Substitutions in an antibody Fv designed against an AsnC-type protein

The target is an HTH AsnC-type domain-containing protein from Bacteroidota. Its site combines one face of a helix with neighboring strands and loops, offering both hydrophobic and charged side chains.

Target sequence: MDDFDKKILDFLQKNAKLTAKEMSSKLALSQTPIYERIKKLEKMGVIKDYVALLDGEVINKGFIVFMNITIKEQNHTSRKKIIDSLSKIKEISELYNTSGSYDFLAKVRFANVKEYREFLVNQITVLDNISDIDSQIVLEEIKYSTCIQL

Starting Fv: VH: QVQLQESGPGLVKPSETLSLTCTVSGGSVSSSGYILGWIRQPPGKGLEWIGSINSRGRTKYNPSLKSRVTISVDTSKNQFSLKMNSMTAADTAVYYCARGDPRLSIGGRGLFFNAFAYWGQGTLVTVSS VL: QSALTQPPSVSGAPGQRVAISCTGSSANAEEFFFIHWYQQLPRTAPKLLIYGDNKRPSGVPDRFSGSQSGTSASLVITGLQPEDEADYFCQSVDLIQRAIVFGTGTKVTVL

Co-folded model of the target and the binder:
């Protein structure tokens, strides 16, 4: 992956609707080499997906919680089962197995604390391997970016 | 079945450190899903949460007390403890240890969501100048 | 410093209904998370009465009920009996301070 590939990726990370023509003027490359580079990056799996980013505040999903989750049973079978169960929960947009005092970190979005309460009751308390949840309420989203610095 | 018993001195001099221990019987201090807490009540007054510790040893403290409070667990003795520095007359209270029950928890089984289902009988601590 | 405000006292005759409110005292109205209620008989430790806003542990009579609406919660005792004379405390969590908070307490007197 050369410097032109990195520049193309940086442009696409900021605006995925940027055309080869528009990038051509910014990179001093013709359109055909840019198009071919993008196709190669997609085929290699460097470009994984194209998705829209939504403004959570505008769609009434501005209440963000990071859930630190502890499980009761640590054996491989029980961990796999809880990972499968958590992975299927639509409200969890990010799920990580973490080191330290907790086993998992999950990110969820709701309209308000009442919806978060209902989510915990309806979706989480039915999972019998969860022993502790420490909720971290996001007070202000200062910065959110999907960009990876190249 | 689960029983809690506070033990420690009933009298503490001003500026000294209070050390209380809660002995748990009929259950383990390290059982997963259980929250352990210390709560106090000045005579004729309301309840004040001092702090809690979870099954993984993570502590949370009342922000107004945090600078002088330590809660710890001794699994070998099936006990958990409260240490409170710099005692004053305002700290005179009945001190309770308490334990959650994850079967009674709703939603967040964390330190802040569990109800305290089991309480010790309480021990009066007097700070006398 | 978070506080939950309760009336200092309420009273009723045997068989009557009494209600105990629990409200946040913050200038910014905050929805309290789950509300728990404790009964404290004279010279005894508190006893869990209601958990998760409205659920009763085994052994608690169904004349005790709880509800929550926004920044306010209520404990209702119907069919008031002499043994209900006690102090009652609500409990919640301050999600910003990540701290457990008790209410100021309400003495129930049976007339």
């Amino acid at each position: 992956m050369d410097d032109f590939d990195k520049k193309i990726l940086d442009f696409l990370q900021k605006n995925a609707k940027l055309t080869a023509k528009e990038m051509s003027s910014k990179l001093a490359l013709s359109q055909t080499p840019i198009y071919e580079r993008i196709k190669k990056l997609e085929k290699m799996g460097v470009i994984k997906d194209y998705v829209a980013l939504l403004d959570g505040e505008v769609i009434n999903k501005g209440f963000i919680v990071f859930m630190n989750i502890t499980i009761k049973e640590q054996n491989h079978t029980s961990r796999k089962k809880i990972i499968d169960s958590l992975s299927k929960i639509k409200e969890i947009s990010e799920l990580y197995n973490t080191s330290g005092s907790y086993d998992f970190l999950a990110k969820v979005r709701f309209a308000n604390v009442k919806e978060y309460r209902e989510f915990l009751v309806n979706q989480i308390t039915v999972l019998d391997n969860i022993s502790d949840i420490d909720s971290q309420i996001v007070l202000e989203e200062i910065k959110y970016s999907t960009c990876i610095q190249l | 079945q689960v029983q809690l018993q506070e033990s420690g001195p009933g009298l503490v001099k001003p500026s000294e450190t209070l050390s209380l221990t809660c002995t748990v019987s009929g259950g383990s201090v390290s059982s997963s899903g259980y929250i352990l807490g210390w709560i106090r009540q000045p005579p004729g007054k309301g309840l004040e949460w001092i702090g809690s510790i979870n099954s993984r040893g993570r502590t949370k403290y009342n922000p107004s007390l945090k600078s002088r409070v330590t809660i710890s667990v001794d699994t070998s003795k099936n006990q958990f403890s409260l240490k409170m520095n710099s005692m004053t007359a305002a700290d005179t209270a009945v001190y309770y240890c308490a334990r959650g029950d994850p079967r009674l928890s709703i939603g967040g089984r964390g330190l802040f969501f569990n109800a305290f289902a089991y309480w010790g009988q309480g021990t009066l601590v007097t700070v006398s100048s | 410093q978070s506080a939950l405000t309760q009336p200092p006292s309420v009273s009723g005759a045997p068989g009557q209904r009494v209600a105990i409110s629990c409200t946040g005292s913050s200038a910014n109205a905050e929805e309290f998370f789950f509300i728990h209620w404790y009964q404290q008989l004279p010279r005894t430790a508190p006893k869990l009465l209601i958990y998760g806003d409205n659920k009763r542990p085994s052994g608690v009579p169904d004349r005790f009920s709880g509800s929550q609406s926004g920044t306010s919660a209520s404990l209702v005792i119907t069919g008031l009996q002499p043994e209900d004379e006690a102090d009652y405390f609500c409990q919640s969590v301050d999600l910003i301070q990540r701290a457990i908070v008790f209410g100021t307490g309400t003495k129930v007197t049976v007339l």

Antibody residues are marked HC (heavy chain) or LC (light chain) and numbered sequentially along each chain; unmarked residues belong to the target. All structures, and all judgments of whether binding rises, falls or holds, come from computation rather than measurement. Each trial is compared with the parent sequence, the best design up to that point.

Trial 1 combines HC L111F, LC F34Y and LC D53Y, and computed binding goes down sharply. In the parent, HC L111 in CDR-H3 only grazes D132 and I133, LC F34 in CDR-L1 lies against R117 and V121, and LC D53 in CDR-L2 forms a salt bridge with R117. The variant cannot be placed reliably. Removing the acid and adding a hydroxyl to the ring may both disturb the fit around R117, but the effects cannot be separated.

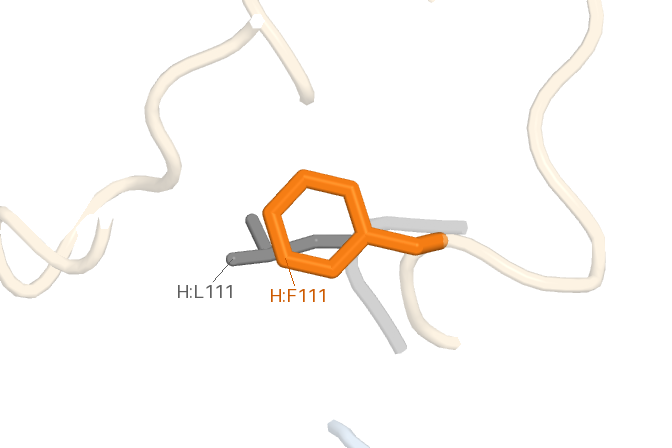
HC L111F, with no target residue near enough to draw; close-ups show old side chains in gray, new ones in orange and target residues in blue. Dashes in these pictures mark polar contacts in a single prediction; some don't hold up in repeat predictions, and the text doesn't count them.

Trial 2 introduces HC I106V, HC G108E and LC F32W, leaving computed binding about the same. HC V106 and LC W32 remain marginal to the interface, and HC E108, like the glycine, finds no lasting partner. Elsewhere, HC L111 gains packing on L120 and HC F113 on D132, while HC S32 loses it on K72 and LC E31 on V113. These changes may offset one another, and the parent is retained.

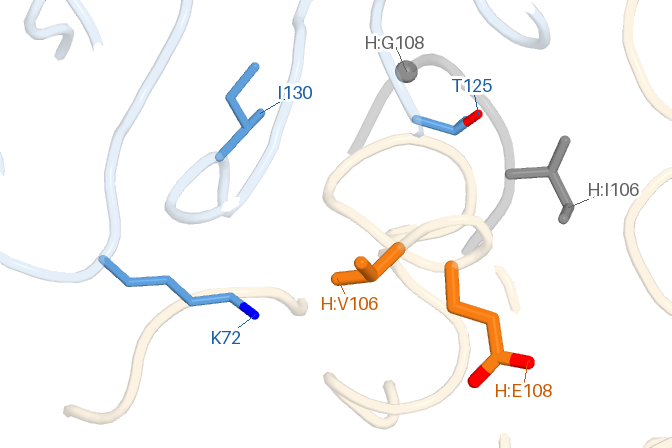
HC I106V and HC G108E with K72, T125 and I130, the old binder overlaid on the new pose.

In trial 3, LC F34Q alone is computed to be strongly unfavorable. The ring that rested on R117 and V121 becomes a flexible, polar amide, and no dependable pose emerges. A flat hydrophobic side chain probably suits this spot because it can cover both the valine and the aliphatic stem of the arginine.

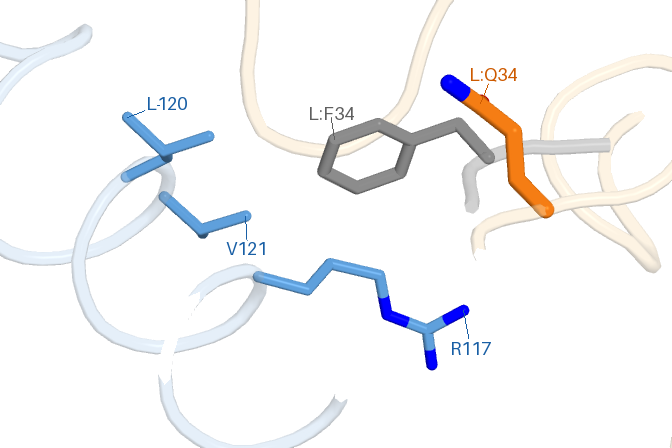
LC F34Q with R117, L120 and V121.

Trial 4 tests HC G100R, and the variant is predicted to bind better. The CDR-H3 glycine has no sustained contact, whereas arginine packs against D132, forms a salt bridge with it and hydrogen-bonds to the S131 backbone. HC N54 gives up its hydrogen bond to D132, but a long, positively charged side chain appears to be the better partner for this acid. The variant becomes the parent sequence.

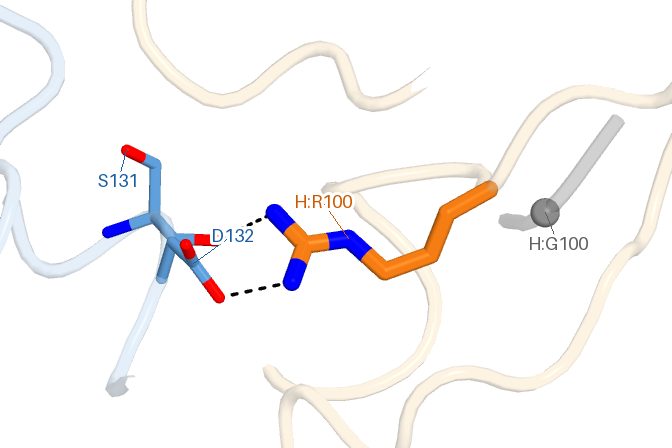
HC G100R with S131 and D132.

With HC F112L and LC F32L in trial 5, computed binding goes up. HC F112 lies across I130, S131 and D132, while the smaller leucine settles against T125. LC F32 only brushes V113 and R117, but LC L32 hydrogen-bonds to R117 through its own backbone. Less bulk may let the loops seat more comfortably, although neither substitution can be credited separately. Both are carried forward.

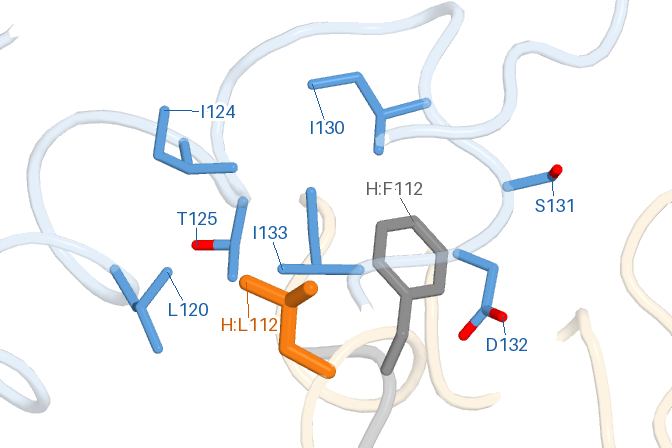
HC F112L with surrounding target residues, including T125, I130, S131 and D132.

Trial 6 makes HC I35E, LC F33I and LC F34R, and the result is predicted to bind much worse. In the parent, LC F33 covers Y116, R117 and L120, LC F34 covers R117, L120 and V121, and HC I35 in CDR-H1 sits at the edge of D132. No trustworthy pose is found for the variant. Both rings are gone, and the new glutamate and arginine could face like charges at D132 and R117, respectively.

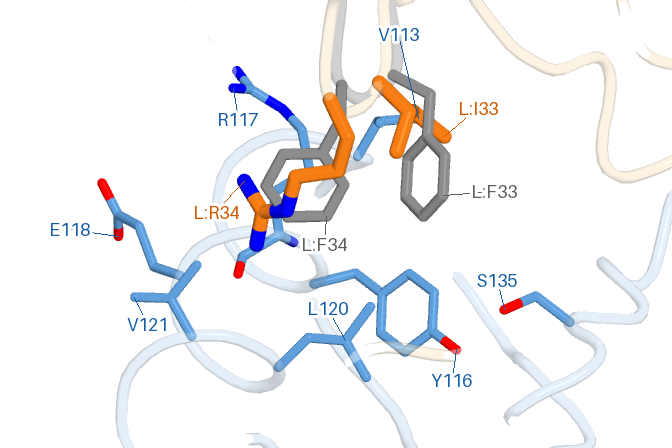
LC F33I and LC F34R with target residues including Y116, R117, L120 and V121, the variant overlaid on the earlier design's pose.

The pairing of HC R100T and HC R109V in trial 7 is computed to be highly unfavorable. Short, uncharged HC T100 keeps neither the salt bridge to D132 nor the hydrogen bond to S131. HC R109 only skims V121 and T125, and its valine replacement packs on S131 in a shifted pose. New hydrogen bonds from HC R56 and HC R58 do not compensate. Loss of HC R100 is a likely cause, given trial 4, though it is not isolated here.

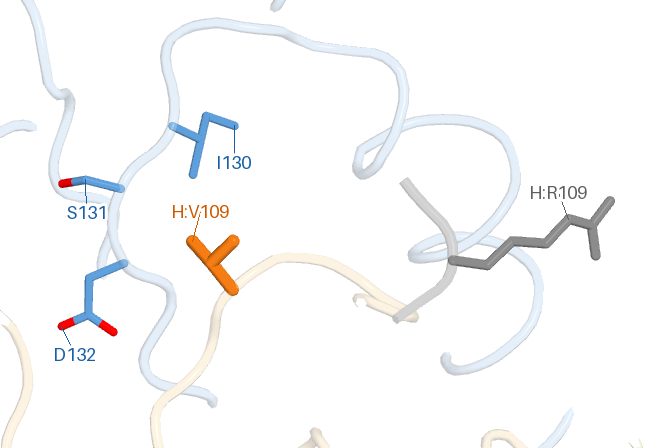
HC R109V with I130, S131 and D132, the old binder overlaid on the new pose.

Trial 8, HC G110S, is computed to be neutral. Neither residue engages the target consistently at this CDR-H3 position, which seems to have room for a small polar side chain. HC R56 picks up a hydrogen bond to the I71 backbone without evident benefit, and the parent stands.

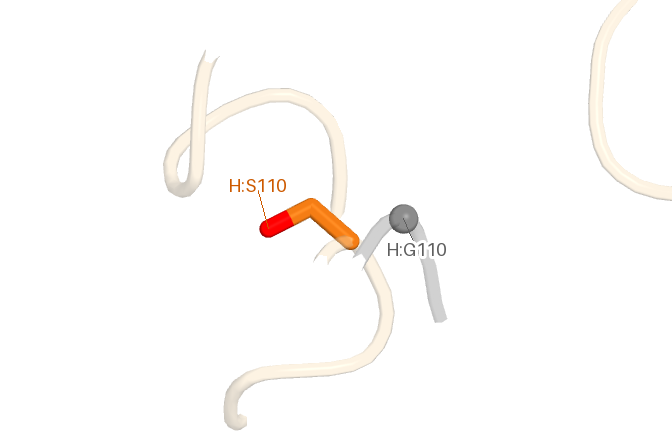
HC G110S, with no target residue within drawing range.

In trial 9, HC R56K and LC F34A send computed binding far down. The parent's HC R56, in CDR-H2, forms a salt bridge with D103, and lysine at least preserves the charge. Alanine, however, is too small to cover R117, L120 and V121 as LC F34 does. The variant has no reliable pose. Losing the ring could explain this, as in trial 3, so the tolerance for lysine remains unknown.

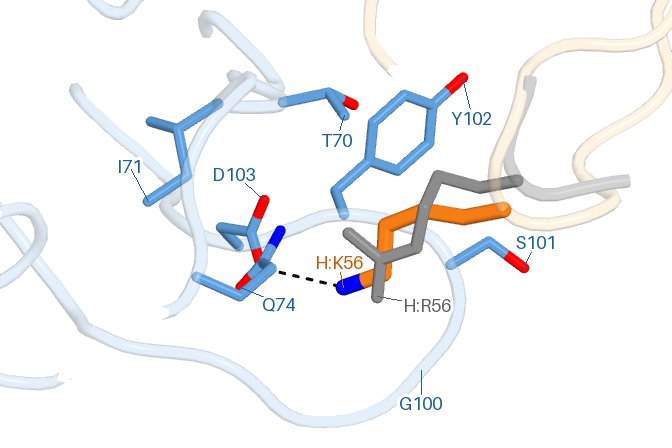
HC R56K with nearby target residues, including T70, S101, Y102 and D103.

Trial 10 tests HC P102G, and computed binding is essentially unchanged. The proline makes no regular contact, and glycine comes only loosely against I130 and S131. HC R109 gains a hydrogen bond to the V126 backbone, perhaps because CDR-H3 is more flexible, but the substitution is not adopted at this step.

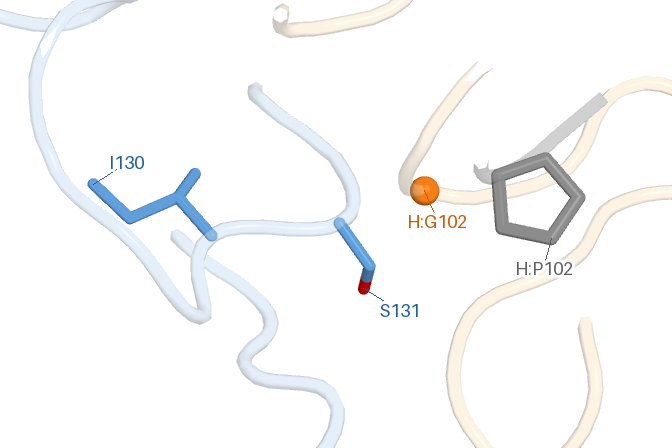
HC P102G with I130 and S131, the old binder overlaid on the new pose.

Trial 11 combines HC P102G with LC A29G and LC R98Q, and the set is computed to be favorable. Neither glycine, nor either residue replaced by one, holds a contact with the target. In CDR-L3, LC R98 forms a salt bridge with D134 and packs on Q136, whereas glutamine hydrogen-bonds to the S135 backbone. An amide suits a strand backbone, and D134 still has HC K60 as a partner. The gain comes even though HC R103 now lies near the similarly charged K72. HC P102G was neutral alone, which points to the LC changes or to the combination. All three enter the parent sequence.

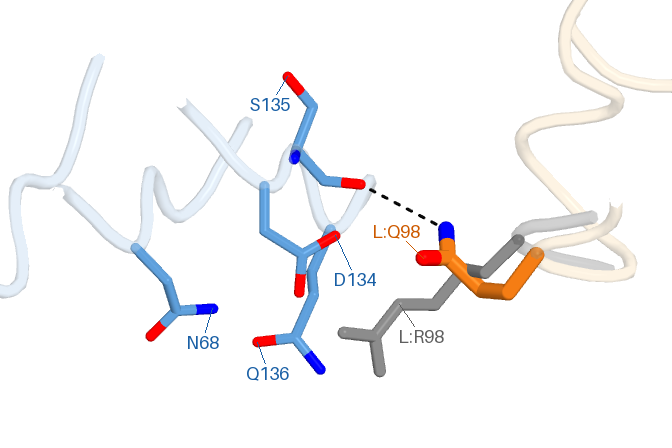
LC R98Q with N68, D134, S135 and Q136.

HC S105Y and HC G110S, in trial 12, leave computed binding roughly level. The tyrosine stays clear of the target, as the serine it replaces does, and HC S110 merely grazes T125. LC E31 gains a hydrogen bond to the V113 backbone, but the added side-chain bulk appears to contribute little. Neither substitution is kept.

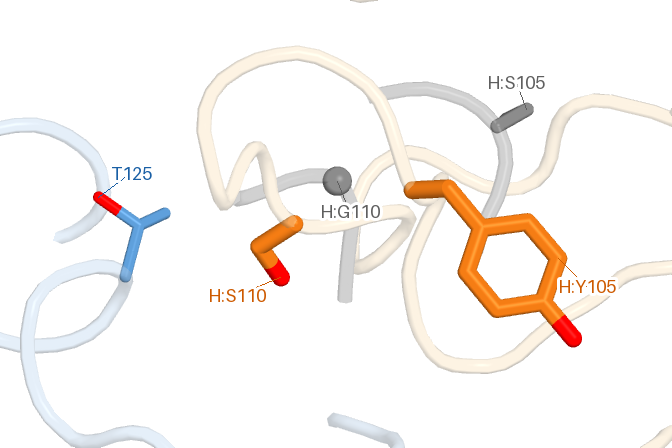
HC G110S and HC S105Y with T125.

In trial 13, the HC L111H variant is predicted to bind about as well as the parent. Leucine packs on I130 and S131, while the more polar histidine makes only glancing contact with these residues and T125. This packing therefore seems to matter little, and leucine stays.

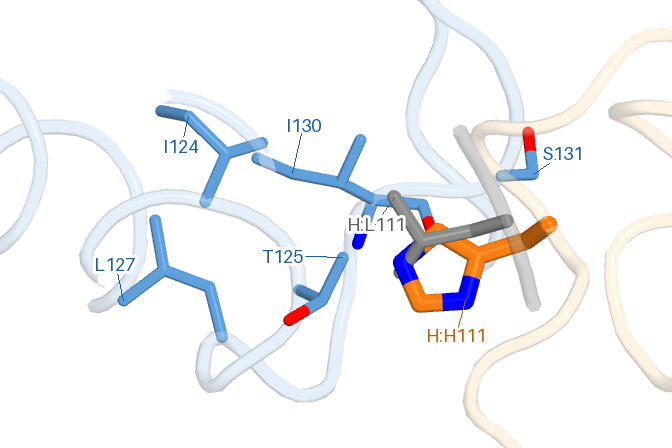
HC L111H with nearby target residues, including T125, I130 and S131.

Trial 14 makes HC R103I, with no appreciable change in computed binding. Isoleucine removes the positive charge near K72 but forms no lasting contact of its own. Any repulsion between these flexible side chains is presumably weak, and the parent is unchanged.

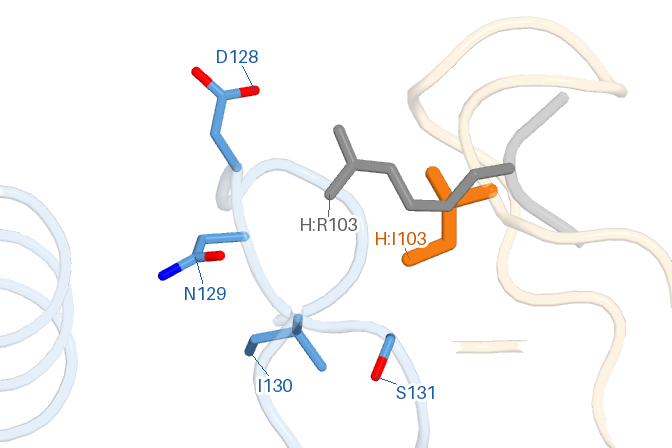
HC R103I with D128, N129, I130 and S131.

For HC R56L, LC N28T and LC L95K in trial 15, computed binding goes down steeply. HC L56 still packs on S101 but cannot reproduce the arginine's salt bridge to D103 or its hydrogen bond to the G100 backbone. LC K95 still rests on I137, though it brings a charge to a hydrophobic contact. LC position 28 stays off the target with either residue. The lost polar bonds and the new lysine are both plausible causes.

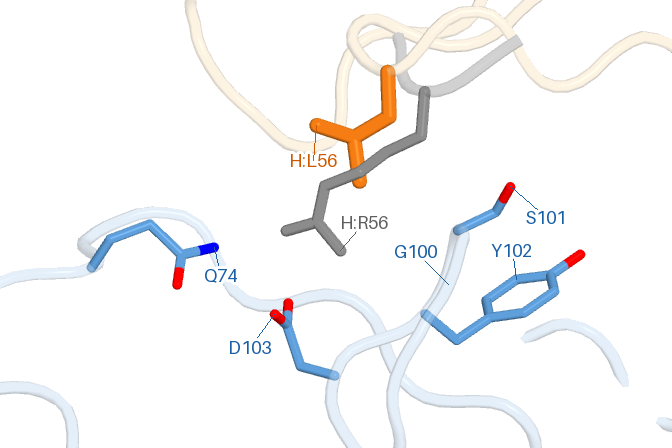
HC R56L with Q74, G100, S101, Y102 and D103.

Trial 16 pairs HC I35K with LC F34D, and the variant is predicted to bind far worse. HC K35 turns a slight touch on D132 into a salt bridge. LC D34, however, abandons R117, L120 and V121, the pose moves, and LC L32 loses its backbone hydrogen bond to R117. Even an acid, opposite in charge to R117, apparently cannot replace the ring, and any benefit from the lysine is hidden.

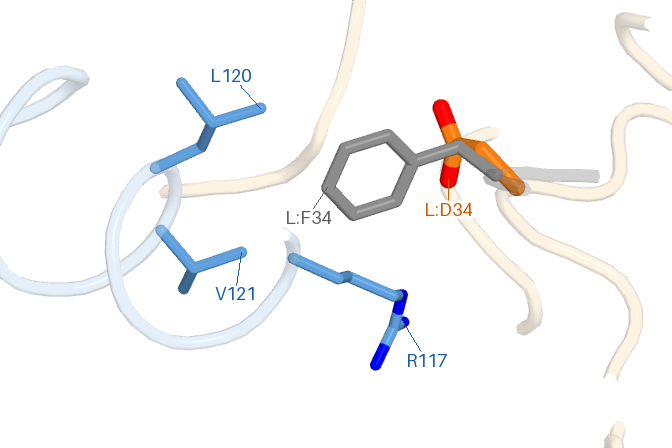
LC F34D with R117, L120 and V121.

In trial 17, LC F33Q is computed to be very unfavorable. Phenylalanine packs against Y116, R117 and L120, whereas glutamine retains only a faint contact with R117. The neighboring LC F34 also loses its packing on L120, suggesting that the rings work together to cover the helix.

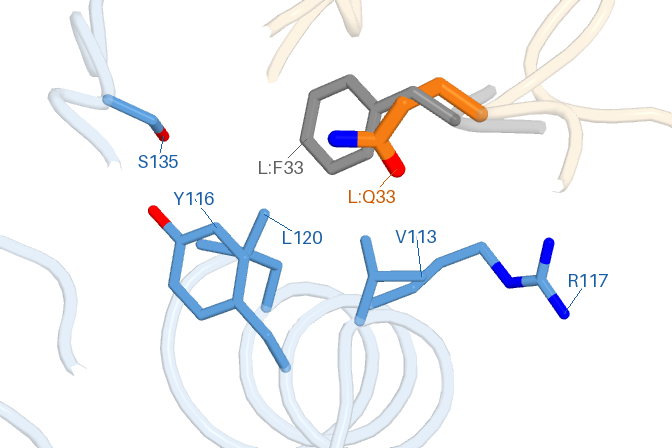
LC F33Q with V113, Y116, R117, L120 and S135.

The best design overall is that of trial 11, carrying HC G100R, HC P102G, HC F112L, LC A29G, LC F32L and LC R98Q. It is predicted to bind far better than the starting Fv, and its interface is modeled with moderate confidence.

Final Fv: VH: QVQLQESGPGLVKPSETLSLTCTVSGGSVSSSGYILGWIRQPPGKGLEWIGSINSRGRTKYNPSLKSRVTISVDTSKNQFSLKMNSMTAADTAVYYCARRDGRLSIGGRGLLFNAFAYWGQGTLVTVSS VL: QSALTQPPSVSGAPGQRVAISCTGSSANGEELFFIHWYQQLPRTAPKLLIYGDNKRPSGVPDRFSGSQSGTSASLVITGLQPEDEADYFCQSVDLIQQAIVFGTGTKVTVL

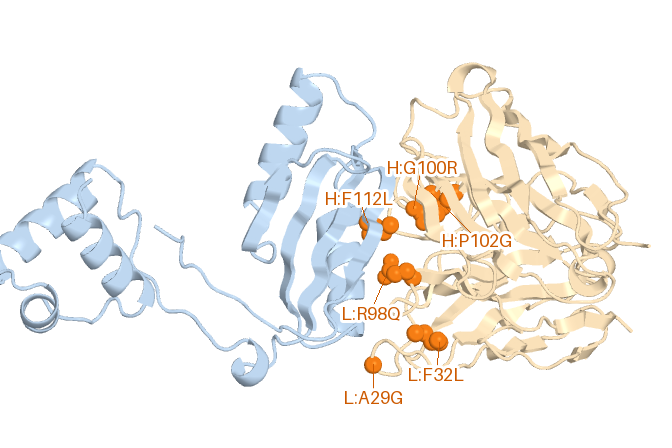
The whole final complex, with the target in pale blue, the binder in pale orange and side chains that differ from the start as orange spheres.

The predictions favor, above all, phenylalanines at LC 33 and LC 34 covering the helix face formed by Y116, R117, L120 and V121. Glutamine at either position is costly on its own, and every variant lacking either phenylalanine fares much worse. They also favor arginine at HC 100, where it reaches D132 and the S131 backbone. Leucines at HC 112 and LC 32 and glutamine at LC 98 are supported only as parts of combinations.

The final model also pairs HC R56 with D103, HC K60 with D134 and LC D53 with R117, and sets the hydrophobic LC L95 and LC I96 against I137 and L139. None of these is tested alone, so keeping them is the cautious choice. HC positions 102, 103, 105, 106, 108, 110 and 111 tolerate the substitutions tried, with no clear gain of their own. What the predictions argue against is putting small, polar or charged residues in place of the LC rings, or stripping away the arginines that meet the target's aspartates.